# Substitutions in a nanobody directed at a Pseudonocardiaceae lipoprotein

The target was a lipoprotein from Pseudonocardiaceae, possibly a single domain of it.

Target sequence: MAATVALVLAGAPAATAAPESVTKELHIEYGASVFHGTVTFSNRTVTIDGTLHAVGCRFIWGDSYAKSNYLGSGSSKQHCNKNHPIHVPVPADVAGGATLLKVFLDAPGAGQGHTEKWVYRDF

Starting nanobody (VHH): QVQLQESGGGLVQAGGSLRLSCTVSGRTLDTGAMGWFRQAAGKGREFVAAMNLDEGNTYHTDSVKGRFTISKDSAKNTMYLQMNSLKPEDTAVYYCAHGKRLGGFYYPERYDNWGQGTQVTVSS

A model of the two together, with the target as the first chain:
């Protein structure tokens, strides 16, 4: 049943030049809504992965930065009153990628409020 | 350079309908977010509806849900707001907006380009 094909790359030099991604844990609450998951800093992307327990209607979204320079943004769909798996890619298309992701667990609409967390790649 | 032009506003009786148009020039309507906001006299801009152009998802503020529908026609490079069952409290200047940022589309500061606005007046 397992169709595992072992691919042998004979004679290839060691692939040590590609930096490893950096994964940080993320816990963020807004009222009774909770996100548990990770933020993964890759070469040109930052990805939010995890589970959102939504009480009310919520978005989880983020803005990526290299130091103080804005790079890109990404957002989940709206989720209401359920647990939902979250996968939000955020562009970070510069050499070395992002050093900061600002993450928002947000209620839609002006004056509704949110929780904001800053996730640093190197701290 | 991106420019936005609203049209379709006017005076309408309560319970009536209008369709607003937002024609975009300088780019195609294929990435980022498009939104409708409104401003009643003496108030700040209020979020009405938005579309994620990348995925086509739409969102409406609660007070217009079921009455207003945001849509687009990519061939005409135009976004629409169909407004049904209009109420006097819908009276405002309506603005369309475009921004490259995703997420937080209900905050006006997330948008980069704004139209000049079109007046909608709903009489009782």
């Amino acid at each position: 049943m397992a169709a595992t094909v072992a691919l042998v790359l004979a004679g290839a030099p060691a692939a040590t030049a590609a930096p490893e991604s950096v994964t940080k844990e993320l816990h963020i609450e807004y009222g009774a809504s909770v996100f548990h998951g990770t933020v993964t800093f890759s070469n040109r992307t930052v990805t939010i992965d995890g589970t959102l327990h939504a009480v009310g209607c919520r978005f989880i979204w983020g803005d990526s930065y290299a130091k103080s320079n804005y790079l890109g943004s990404g957002s989940s769909k709206q989720h209401c009153n359920k647990n939902h798996p979250i996968h939000v890619p955020v562009p970070a298309d510069v050499a070395g990628g992002a050093t900061l992701l600002k993450v928002f667990l947000d209620a839609p609409g002006a004056g509704q409020g949110h929780t904001e967390k800053w996730v640093y790649r190197d701290f | 350079q991106v420019q936005l032009q609203e049209s379709g506003g006017g005076l309408v009786q309560a319970g009536g309908s209008l369709r607003l148009s937002c024609t975009v020039s300088g780019r195609t309507l294929d990435t980022g977010a498009m939104g409708w906001f409104r401003q009643a006299a003496g108030k700040g801009r209020e979020f009405v509806a938005a579309m994620n152009l990348d995925e086509g998802n739409t969102y409406h503020t609660d007070s217009v849900k079921g009455r207003f529908t945001i849509s687009k026609d990519s061939a005409k490079n135009t976004m629409y707001l169909q407004m049904n069952s209009l109420k006097p409290e819908d009276t405002a200047v309506y603005y369309c907006a475009h921004g490259k940022r995703l997420g937080g589309f209900y905050y006006p500061e997330r948008y980069d380009n704004w139209g000049q606005g079109t007046q909608v007046t709903v009489s009782s």

The site comprised target strands bearing Phe59, Trp61, Asp63, Tyr70, Ser73 to Ser75, Asp106 and His114, and loops bearing Lys77, Gln78 and Ala107 to Gly109. Numbering is sequential along each chain, with no antibody scheme applied. All structures and effects were obtained by computation, not by experiment. Each mutant was compared with the parent sequence, the best design up to that point.

## 1. N57S+Y106W

N57S+Y106W improved predicted affinity and became the parent sequence. In CDR3, Trp106 gave up the tyrosine's hydrogen bond to target Asp106 but kept its packing on Phe59, Asp106, Pro108 and Gly109, and added Ala107. The larger ring may suit this partly nonpolar patch. In CDR2, Ser57 only grazed target Lys77, as asparagine had, while binder Glu55 gained a salt bridge to that lysine. Neither substitution was tested alone.

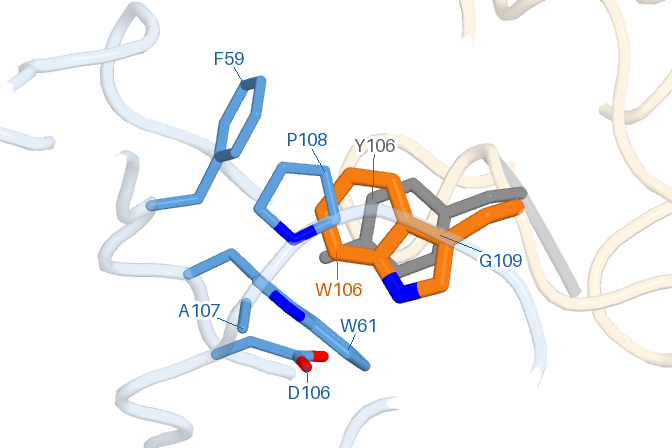
Y106W near target Phe59, Asp106 and Ala107 to Gly109, with the old side chain gray, the new one orange and target residues blue. These views use one predicted model apiece and draw its polar contacts as dashes; the discussion ignores those that don't recur across predictions.

## 2. F105H+Y107H

In predicted binding, the F105H+Y107H mutant was severely impaired. His105 lost the phenylalanine's packing on target Phe59. His107 scarcely reached target Trp61 and lost the tyrosine's hydrogen bonds to Asp106 and His114. The pose shifted, suggesting that the smaller, more polar rings could not anchor CDR3.

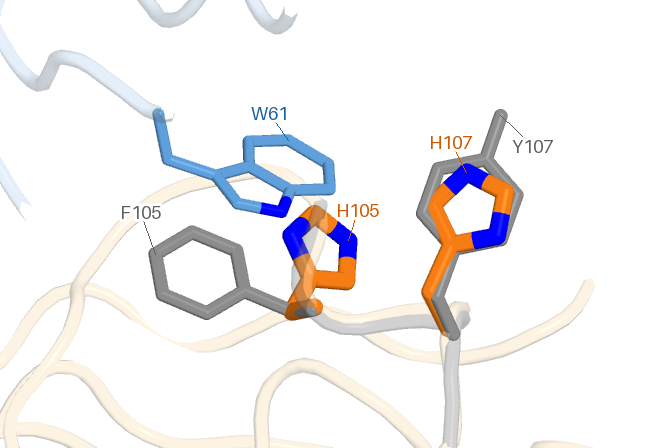
F105H+Y107H near target Trp61, with the old binder superimposed on the new pose.

## 3. S57R

S57R appeared to diminish modelled affinity. Where serine had made little contact, arginine pressed against target Lys77, and binder Glu55 lost its salt bridge there. Repulsion between the positive charges was the likely cause.

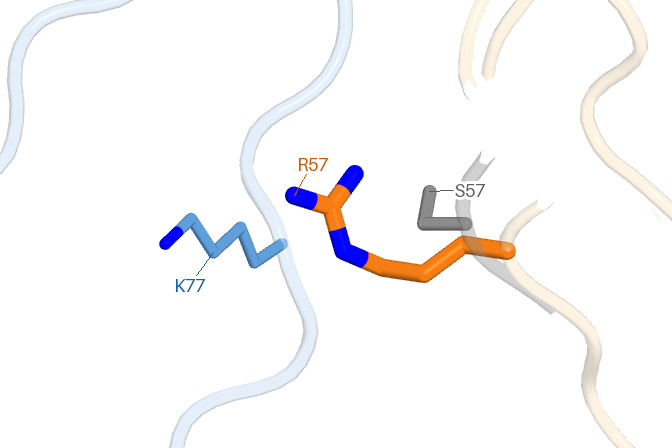
S57R beside target Lys77.

## 4. Y59G+Y107K

The computed affinity conferred by Y59G+Y107K trailed far behind that of the parent sequence. Glycine removed most of the CDR2 packing on target Phe59 and Gln78. Lys107 formed a salt bridge with target Asp106, but the tyrosine's packing on Trp61 and hydrogen bond to His114 disappeared. The new charge pair apparently could not offset the loss of both rings.

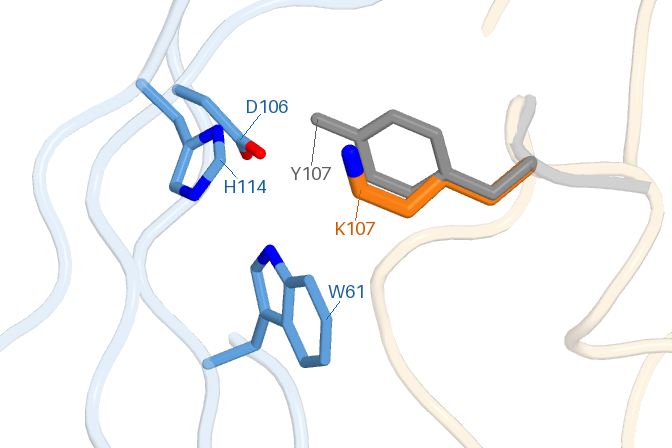
Y107K among target Trp61, Asp106 and His114.

## 5. G103M

The G103M mutant was judged strongly detrimental to predicted binding. Gly103 of CDR3 had lightly touched target Trp61 and Ser75, and with methionine no reliable pose emerged. The loop may need glycine's small size or backbone flexibility here.

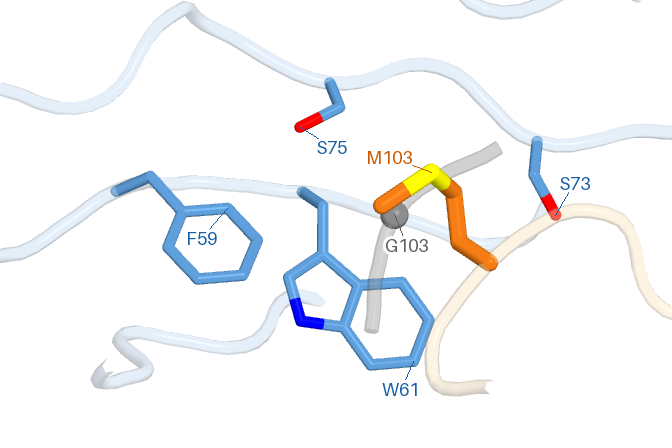
G103M near target Phe59, Trp61, Ser73 and Ser75.

## 6. R101S

With R101S present, the binder's modelled hold on the target loosened. Arg101 of CDR3 had formed a salt bridge with target Asp63 and packed on Tyr70. Serine instead hydrogen-bonded to target Ser73, and neighbouring binder Leu102 lost its packing. A short polar group seemed a poor exchange for arginine's reach and charge.

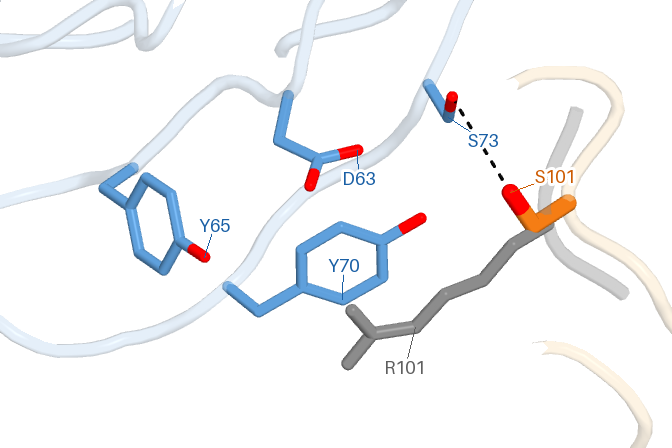
R101S near target Asp63, Tyr70 and Ser73.

## 7. L102F+R110V

For L102F+R110V, predicted affinity worsened sharply, and the binder could not be placed with confidence. In the parent's CDR3, Leu102 packed on target Ser73 and Gly74, with a backbone hydrogen bond to Ser73, while Arg110 packed on Trp61 and paired with Asp63. Valine could not supply that charge, and phenylalanine may have crowded the strand.

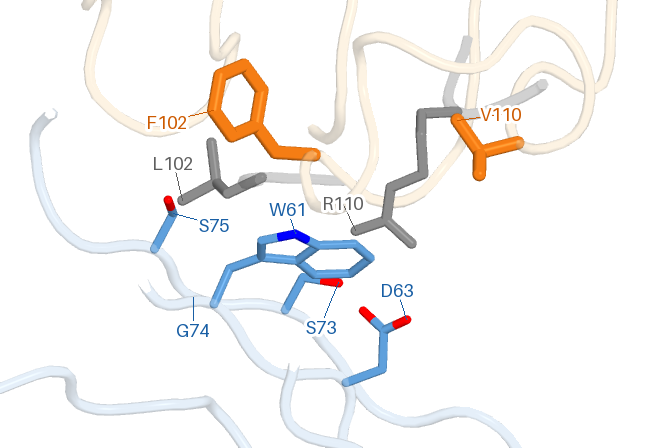
L102F+R110V near target Trp61, Asp63 and Ser73 to Ser75.

## 8. R101Q+G104K

Modelled binding of the R101Q+G104K mutant was greatly impaired, and its pose was uncertain. Glutamine removed the charge that had paired with target Asp63. Lysine put a long side chain where CDR3 Gly104 had just brushed target Trp61. Either could have been responsible.

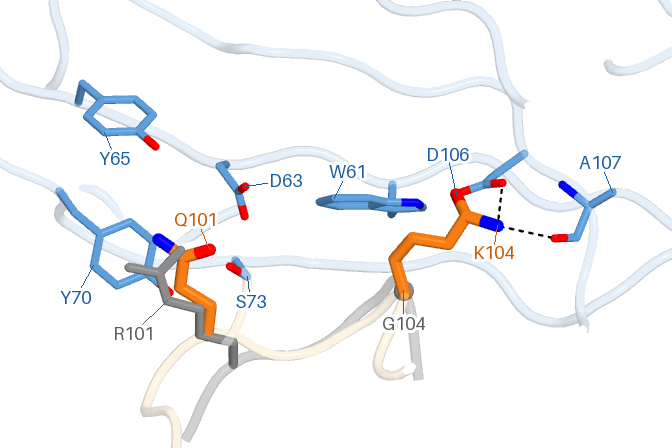
R101Q+G104K near target Trp61, Asp63, Tyr70 and Asp106.

## 9. F105Y

F105Y seemed to enhance computed affinity and was carried forward. Tyrosine packed on target Phe59 just as phenylalanine had. The added hydroxyl made no identified bond, so the contacts did not explain the gain.

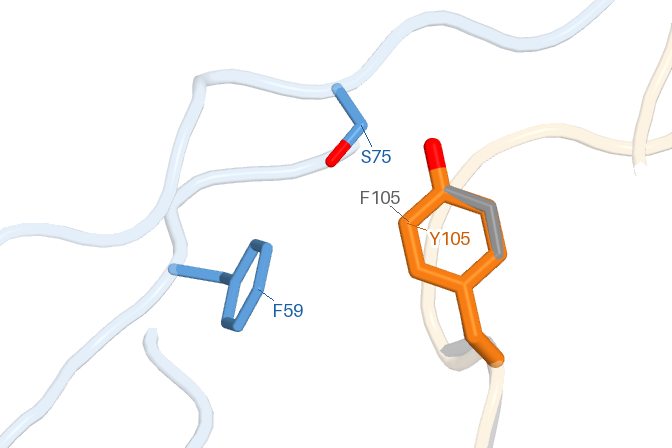
F105Y near target Phe59 and Ser75.

## 10. L102P

The predicted affinity conferred by L102P fell far short of the parent's. Proline packed on target Ser73 but lost the backbone hydrogen bond to it and the packing on Gly74. The contacts of binder Arg101 with target Asp63 and binder Tyr105 with target Phe59 also went. Proline restricts the backbone and lacks an amide hydrogen, and probably distorted the loop.

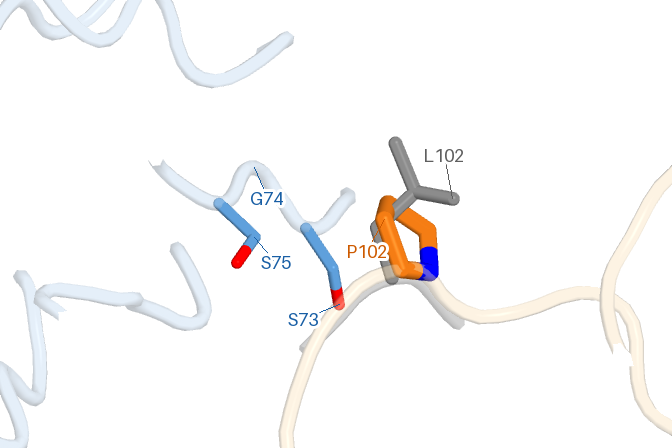
L102P against target Ser73 to Ser75.

## 11. L102Y+R110M

The computed verdict on L102Y+R110M was strongly detrimental, with no dependable pose. Methionine kept a long side chain but lacked arginine's charge for target Asp63, and tyrosine added bulk where leucine had lain against Gly74. As in mutant 7, the effects could not be separated.

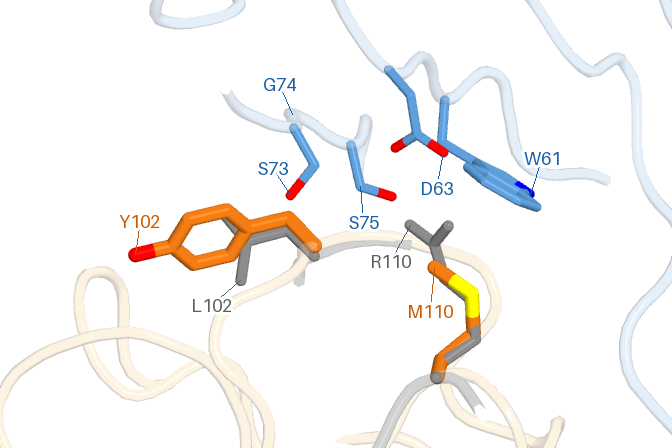
L102Y+R110M, superimposed on the earlier pose, near target Trp61, Asp63 and Ser73 to Ser75.

## 12. R101L+G104I

Given R101L+G104I, the predicted hold loosened greatly, and no convincing complex formed. Leucine could not replace the salt bridge to target Asp63, and branched isoleucine may have crowded the loop beside target Trp61. Nonpolar residues thus did not rescue the positions changed in mutant 8.

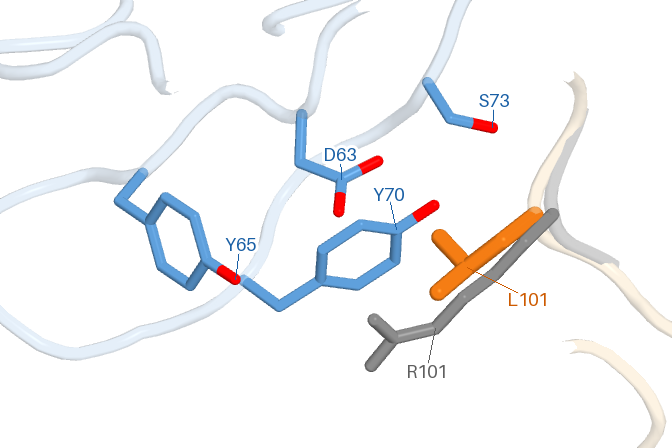
R101L, superimposed on the earlier pose, near target Asp63, Tyr70 and Ser73.

## 13. D54N+Y59L

For D54N+Y59L, predicted affinity improved, and both CDR2 substitutions entered the parent sequence. Leu59 kept the tyrosine's packing on target Phe59 and exchanged Gln78 for Pro108, plausibly a better nonpolar match. Binder position 54 made no lasting contact before or after, while adjacent Glu55 gained packing on target Lys77. The share of each substitution was unresolved.

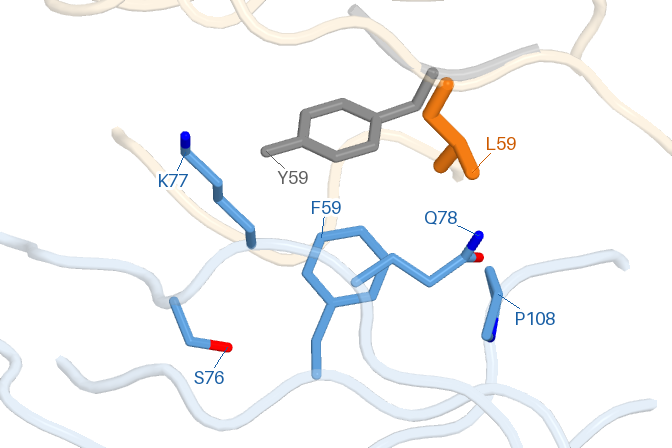
Y59L near target Phe59, Gln78 and Pro108.

## 14. R110K

In modelled binding, the R110K mutant was heavily impaired. Lysine retained both the packing on target Trp61 and the salt bridge with Asp63. However, binder Arg101 lost its own bridge to Asp63, and binder Leu102 lost its contacts with target Ser73 and Gly74. Arginine's broad guanidinium group may have organised the loop in a way that charge alone could not.

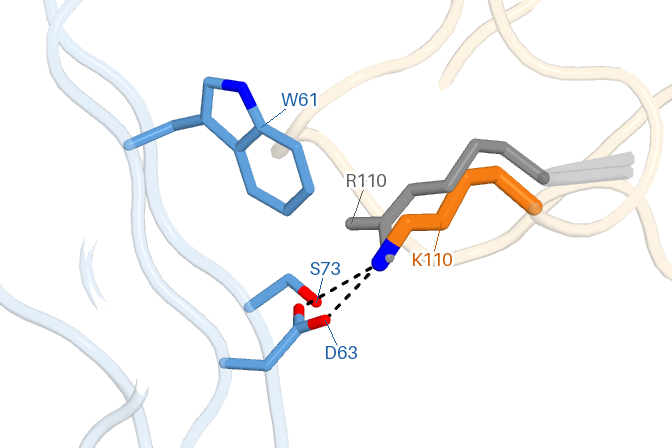
R110K near target Trp61, Asp63 and Ser73.

## 15. K100E+G103F

K100E+G103F appeared to diminish predicted affinity greatly. In CDR3, Glu100 lost the lysine's marginal contact with target Ser73. Phe103 packed on target Trp61 and Ser73 to Ser75, far more than glycine had, but binder Arg101 lost its salt bridge and binder Leu59 left target Pro108. As with G103M, bulk may have disturbed the loop, although the charge reversal could also have contributed.

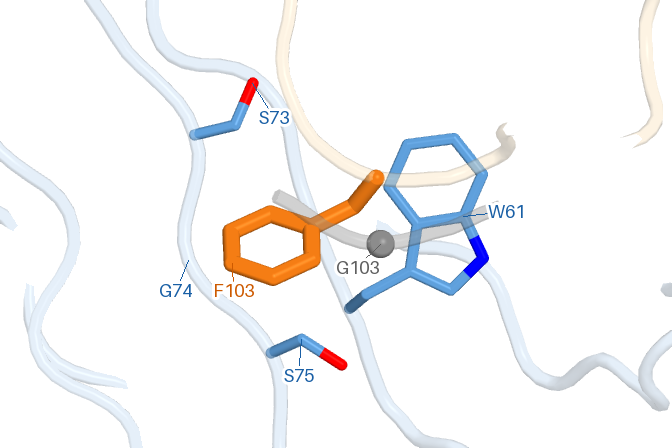
G103F against target Trp61 and Ser73 to Ser75.

## 16. S57N+W106D

The computed affinity conferred by S57N+W106D lay far below the parent's. The new aspartate hydrogen-bonded to the backbone of target Gly109 and still packed on Pro108, but lost the tryptophan's other packing and sat near the like charge of target Asp106. The pose shifted, and Asn57 packed on target Lys77. Because the starting design also had Asn57, W106D was the likelier cause.

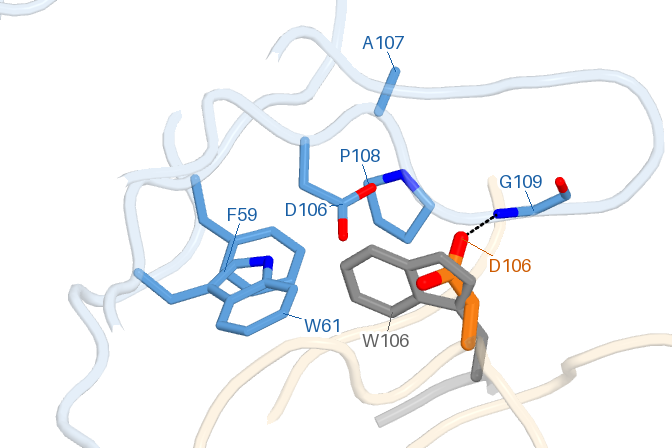
W106D near target Phe59, Asp106 and Ala107 to Gly109.

## Final design and interface requirements

The best design was mutant 13, carrying D54N+N57S+Y59L+F105Y+Y106W. Its interface was confidently modelled, and its predicted binding far exceeded that of the starting nanobody.

Final sequence: QVQLQESGGGLVQAGGSLRLSCTVSGRTLDTGAMGWFRQAAGKGREFVAAMNLNEGSTLHTDSVKGRFTISKDSAKNTMYLQMNSLKPEDTAVYYCAHGKRLGGYWYPERYDNWGQGTQVTVSS

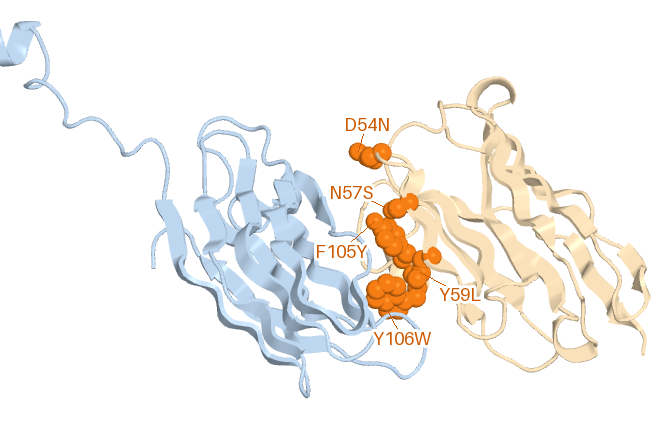
The final complex, with the target pale blue, the binder pale orange and side chains differing from the start as orange spheres.

The predictions favored an interface carried mainly by aromatic and arginine residues in CDR3. Tyrosine was preferred at binder position 105 against target Phe59, tryptophan at 106 over Phe59 and Asp106 to Gly109, and tyrosine at 107 for packing on Trp61 and hydrogen bonds to Asp106 and His114. Arginines at binder positions 101 and 110 paired with target Asp63, and even lysine was a poor replacement at 110. Leucine at 102 held the strand at target Ser73 and Gly74. In CDR2, the favored design had Leu59 on target Phe59 and Pro108, and Glu55 paired with target Lys77.

The predictions disfavored arginine at binder position 57, proline at 102 and methionine at 103. On the weaker evidence of paired substitutions, they also argued against an acid at 106, aromatic rings at 102, stripping the side chain from 59, and replacing Gly104 or Tyr107.